Mutational series of a minibinder against an SDR family oxidoreductase

The target was an SDR family oxidoreductase from the Bacteroidota/Chlorobiota group.

Target sequence: MKVQKNLIVITGGAGGIGQACARAFKNQPIILTDYSQDKVDETVAKFSKEGFDVAGIACDITDKKGIDKLTKFVADNGSLKAFIHTAGVSGTVKDLKKVFNIDLVATDLLVDAFYELAEKDSVAILLSSMMAHTVPANKDYDEALINPQAQESFDIVSKFVNNDSDLMYNFAKRGVQLLTIKNANKWGEKGARIVSVSPGVIETPMALKAAEEHPERMEMIKQATPLKRNGQPKDVVDVIHFLASDAARFINSTDILIDGGVIHNIKKMG

Starting binder sequence: MNLFELALLRFSVSQAQLELSLIYHALDSPADAETRERIERALEALAGIREEVDEEKAEQEGGKAEDAVNIFFL

Modelled complex:
Amino acid sequence: MKVQKNLIVITGGAGGIGQACARAFKNQPIILTDYSQDKVDETVAKFSKEGFDVAGIACDITDKKGIDKLTKFVADNGSLKAFIHTAGVSGTVKDLKKVFNIDLVATDLLVDAFYELAEKDSVAILLSSMMAHTVPANKDYDEALINPQAQESFDIVSKFVNNDSDLMYNFAKRGVQLLTIKNANKWGEKGARIVSVSPGVIETPMALKAAEEHPERMEMIKQATPLKRNGQPKDVVDVIHFLASDAARFINSTDILIDGGVIHNIKKMG
Amino acid sequence: MNLFELALLRFSVSQAQLELSLIYHALDSPADAETRERIERALEALAGIREEVDEEKAEQEGGKAEDAVNIFFL
């Protein structure tokens, strides 16, 4: 019997946060997945040249059959150490159904599928957002948010968003937080954990290019933040790495807000 | 307005839409019909403001508003 690899699986693996996550898990076997096969192949080739133990597979995370291929690929390559779900879209796509389906329904589908791979000491780490913290708990939509695959759930949630896809994003990311609570007992029976992280304003390379055009805007955001700076990819990734470690073994069924303190100040400004 | 001020206004509009939607759905009696109708009109007005803010943001960002929103609230 060969020694199995204890895999780090990253969705959105071709993206900025996803690649930064992969770098934090140097010397561990990594499976990267993303929507585009070309971007997956390019990213895997880059990381392989740098000496990473990395494989990749494209996956449309809204397609259950595609997810089944992904989990079979993972199972054929080893056991699950960490499932790190970074894939998503923002409200700027201006499509309520697309935001709901990608950010919440797909997350629920992935959690269901990766539960089958979960074993003792496995962890799922789901990306929520600081914006989820702007949506209050409410029985009229929380049940729909934890059952997003149900036929009526999109319509129930849509009643509260006034056709605003940014608001739908906030609801979907609250749903991600609620999925950790919904699934914790089931994952815990396998000795596995499920948590989320809620990043604030993160300066990715693309974000920094746009900020150069409006430096006064960057300063105003920093002044609204108690820590007086925006986050860097490392600020999120170091927390994800910690959550995947044995040091986090009793952290479960919860969300870790990583926003430098800004969301509560922003809520006062509004 | 600069892009930061537009982003704050956009957030405020979203929060106002949410609060009014919560009130709207809490009012389920026939006696509430006129109040629900007034809230519907307010929600419609907020959607109009939202569209104007989104258009102004896109103009200042050179038509790539998607990138600007991601920068500040993700």

All structures and effects on binding were computed rather than measured.

In step 1, Ser14Tyr/Gln17Tyr weakened the modelled interaction and was dropped. On the binder's first helix, Ser14 had hydrogen-bonded to target Asp164, and Gln17 to target Asn162 and Asp164. The mutant could not be placed reliably. Two bulky rings may fit poorly against this polar loop, although neither mutation was tested alone.

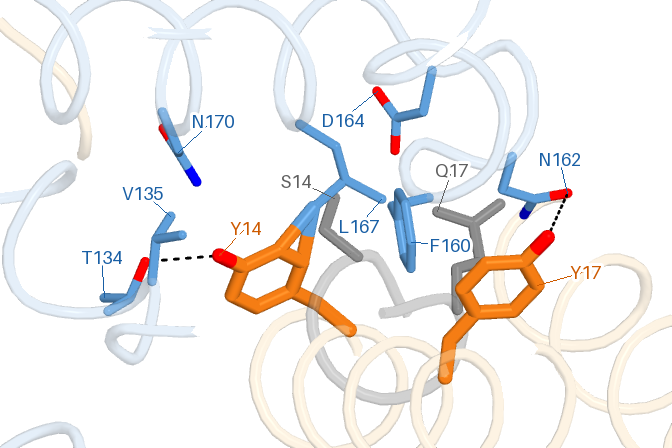
Ser14Tyr/Gln17Tyr near target Asn162 and Asp164, with old side chains in gray, new ones in orange and target residues in blue. Dashes in these pictures mark polar contacts in a single prediction; a bond that most other predictions lack is treated as absent in the text.

In step 2, Glu61Tyr scored above the starting design and became the parent for further mutations. This second-helix position exchanged a salt bridge with target Arg217 for packing against target His214, while binder Asn2 and Gln60 picked up contacts with that arginine. A neutral side chain may suit the site better than an acidic one.

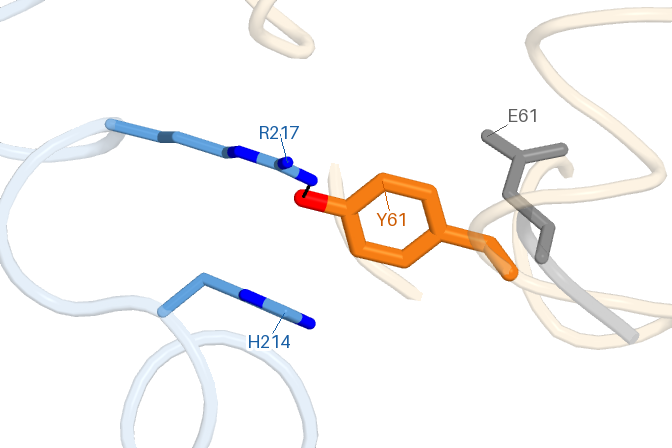
Glu61Tyr beside target His214 and Arg217.

In step 3, Asp54Ala was predicted to be very harmful, and the parent was retained. The second-helix aspartate had formed a salt bridge with target Lys94, despite lying near the like charge of target Asp166. With alanine, no dependable binding mode emerged, suggesting that the charge pair helped to position this parent.

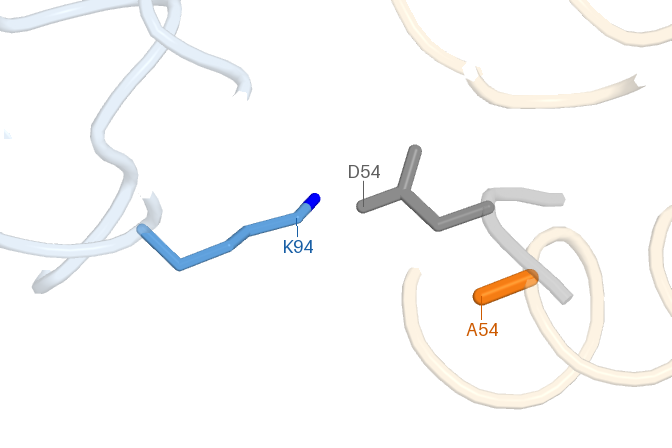
Asp54Ala beside target Lys94.

In step 4, Leu22Ile/Phe73Tyr strengthened the modelled interaction, and both mutations were carried forward. On the first helix, Ile22 kept the leucine's contact with target Phe160 and also reached Tyr141. In the binder's terminal loop, Phe73 had rested on target Ser90 and Tyr169. The tyrosine lay against target Met131, Asp166, Tyr169 and Asn170, hydrogen-bonding to the asparagine. Fuller packing at either site could explain the gain, but the binder also shifted, and neither mutation can be credited alone.

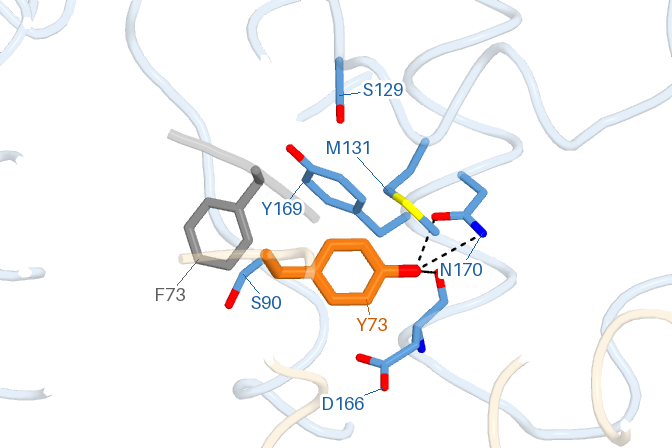
Phe73Tyr among target Ser90, Met131, Asp166, Tyr169 and Asn170.

In step 5, Leu74Ile scored about level with the parent and was not kept. The binder's terminal leucine had only grazed target Val201, Ile202, Ala207 and Arg217, whereas isoleucine settled against Pro199. Losses elsewhere, including the hydrogen bond from binder Tyr73 to target Asn170, may have offset this contact.

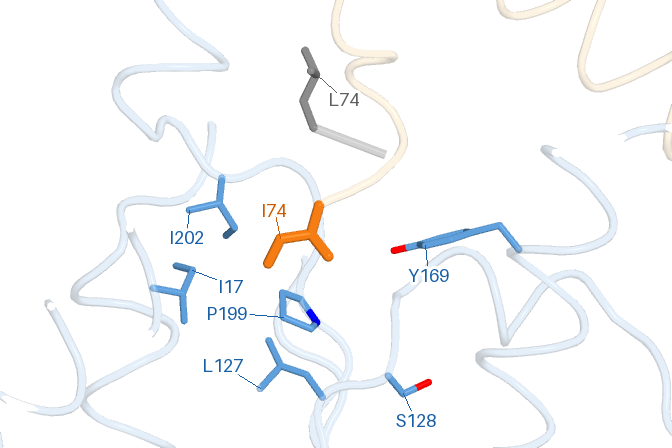
Leu74Ile near target Pro199 and Ile202, with the old binder superimposed on the new pose.

In step 6, Phe72Met scored below the parent and was discarded. The loop phenylalanine had packed against target Met131 and Ile266, while methionine met Val201 instead. The binder shifted, regaining the salt bridge to target Lys94 but losing hydrogen bonds to Asn162 and Gly270. A rigid ring probably seats the loop on this hydrophobic surface better than a flexible chain does.

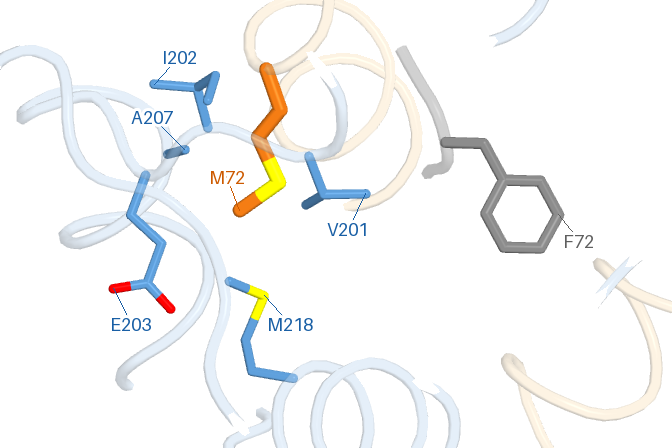
Phe72Met near target Val201 and Ile202, with the old binder overlaid on the new pose.

In step 7, Ile71Leu was predicted to be harmless, with no gain to carry forward. Isoleucine in the binder's loop had touched target Arg217 and Ile221, and leucine retained only the latter. Either aliphatic side chain appeared adequate for that hydrophobic contact.

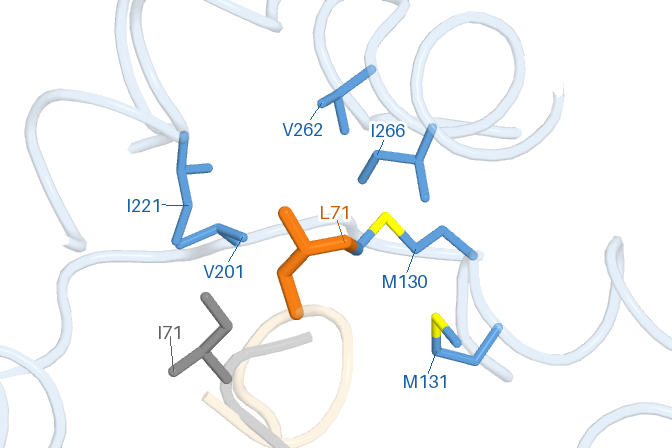
Ile71Leu near target Met131, Val201 and Ile221, with the old binder aligned to the new pose.

In step 8, Ala7Asp made the modelled interaction much stronger and gave the new parent. The first-helix alanine had made no persistent contact, whereas aspartate formed a salt bridge with target Arg217. Binder Ser14 also gained packing on target Leu167, although contacts with Met220, Gly270 and Asn162 were lost. The benefit most likely came from giving the arginine a complementary charge at a previously unused position.

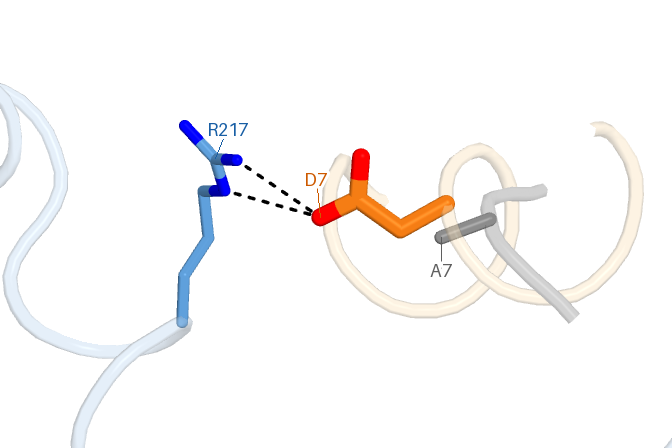
Ala7Asp beside target Arg217.

In step 9, Tyr73Arg left the modelled interaction essentially unchanged, and tyrosine stayed. Arginine at this loop position gave up contacts with target Met131 and Asn170, but packed against Gly91 and Tyr169 and paired with Asp166. The new salt bridge may have compensated for the missing ring.

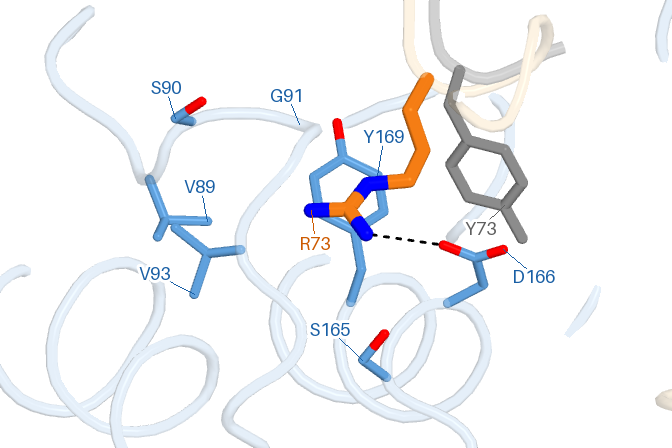
Tyr73Arg among target Gly91, Asp166 and Tyr169.

In step 10, Ala47Lys was predicted to be neutral and was not adopted. Neither residue at this second-helix position engaged the target consistently, so the added charge presumably found no partner.

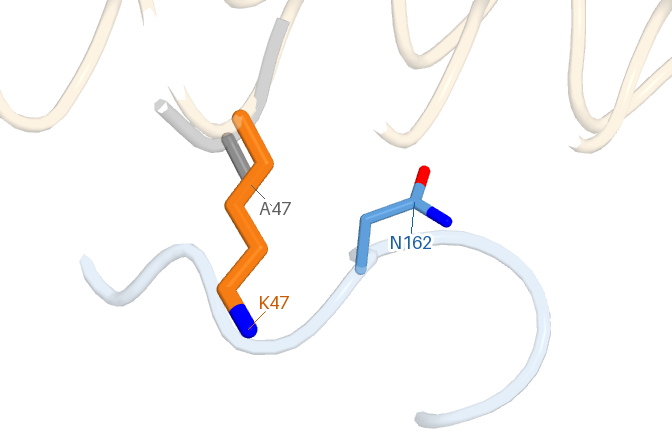
Ala47Lys with target Asn162.

In step 11, Tyr61Gln/Tyr73Asn scored on a par with the parent, which was retained. Binder Gln61 preserved the hydrogen bond that Tyr61 by then made to target Arg217, but lost the packing on His214. Binder Asn73 kept only the contact with target Tyr169. Neither ring therefore seemed essential in this background, and the contacts do not explain why so much packing could be spared.

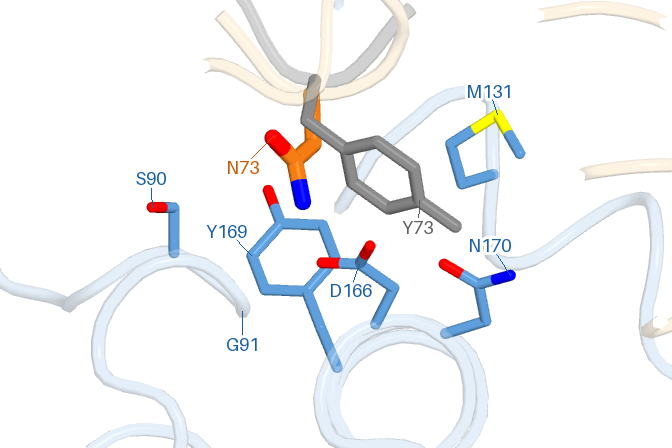
Tyr73Asn among target Met131, Asp166, Tyr169 and Asn170.

In step 12, Arg10Tyr had little predicted effect and was set aside. The first-helix arginine had formed salt bridges with target Asp164 and Asp166, whereas tyrosine simply lay against Asp164. That packing, with a new contact between binder Leu18 and target Phe160, may have balanced the lost charge pairs.

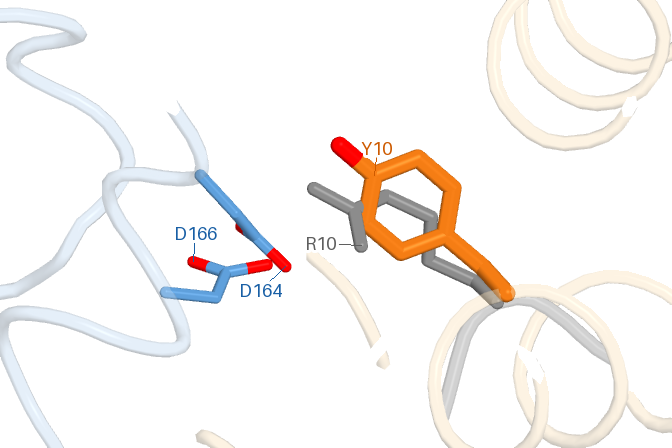
Arg10Tyr beside target Asp164 and Asp166.

In step 13, Leu8Tyr/Arg50Asn scored about the same as the parent and was not taken further. On the first helix, Leu8 had touched only target Met269, while tyrosine also reached Ile266 and Gly270 and hydrogen-bonded to their backbones. On the second helix, Asn50 lost the arginine's hydrogen bond to the target Asn162 backbone and its packing on Asp164. A gain and a loss may have cancelled, or both effects may have been small.

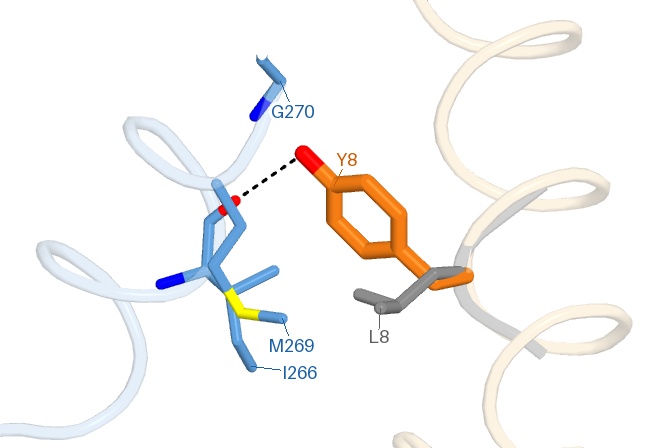
Leu8Tyr beside target Ile266, Met269 and Gly270.

In step 14, Ser14Ile was predicted to be harmless, and the parent kept its serine. That first-helix residue had hydrogen-bonded to target Asp164 and packed against Leu167, whereas isoleucine only brushed these residues and Asn170. The hydrogen bond thus appeared dispensable, which suggests that tyrosine's bulk or the change at binder position 17 accounted for step 1, although the parents differed.

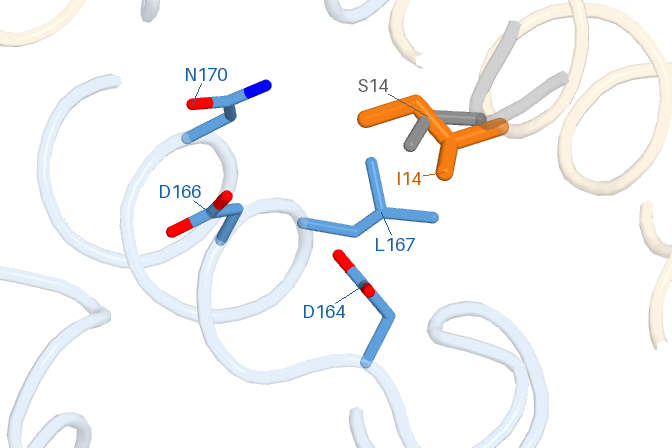
Ser14Ile among target Asp164, Leu167 and Asn170.

In step 15, His25Phe made no appreciable difference to the modelled interaction and was not retained. Both rings packed from the first helix against target Lys159 and Phe160, but only histidine hydrogen-bonded to the lysine's backbone. Packing probably mattered more here than that bond.

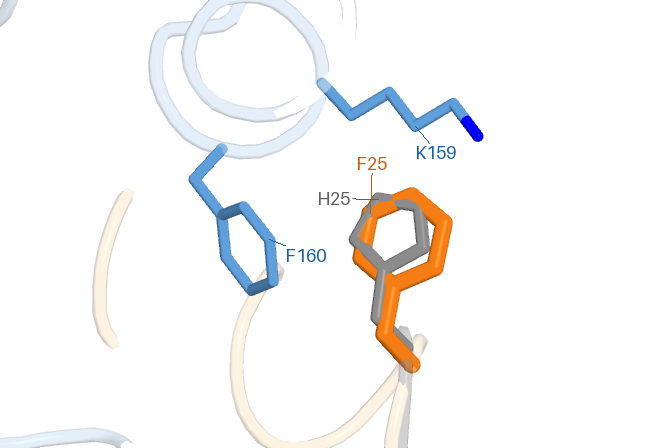
His25Phe beside target Lys159 and Phe160.

The highest-ranked variant was Ala7Asp/Leu22Ile/Glu61Tyr/Phe73Tyr, from step 8, whose modelled interaction was far stronger than that of the starting design and whose interface was predicted with confidence.

Final binder sequence: MNLFELDLLRFSVSQAQLELSIIYHALDSPADAETRERIERALEALAGIREEVDEEKAEQYGGKAEDAVNIFYL

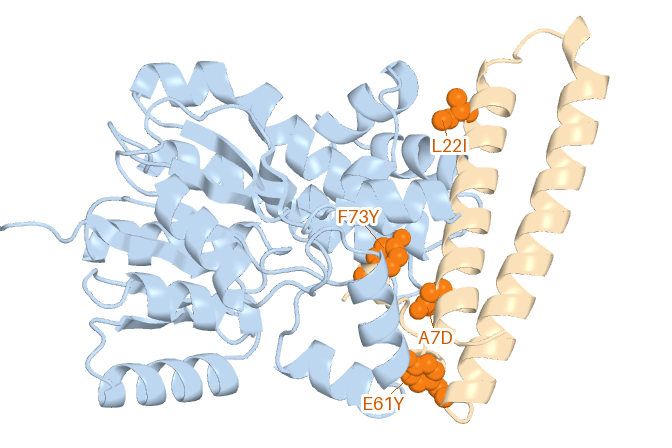
The final complex, with the target in pale blue, the binder in pale orange and side chains that differ from the start as orange spheres.

Overall, the predictions favored a binder that combined extended hydrophobic packing with a well-placed charge. The first helix carried much of the interface, with Phe4 on target Met220, Ile221 and Met269, Phe11 on target Met131 and Ile266, Leu18 on target Leu167 and Phe171, and Ile22 on target Tyr141 and Phe160. Of these binder positions, only 22 was varied, and never alone. The clearest preferences were for an acidic residue at binder position 7 facing target Arg217, a neutral residue rather than glutamate at 61, and an aromatic ring at 72 against target Met131 and Ile266. Binder positions 10, 14, 25, 47, 71, 73 and 74 tolerated the single mutations tried, so an extra polar contact was not by itself a sign of stronger predicted binding. The predictions disfavored paired tyrosines at binder positions 14 and 17, methionine at 72 and especially alanine at 54, although the salt bridge from Asp54 to target Lys94 was absent from the final model.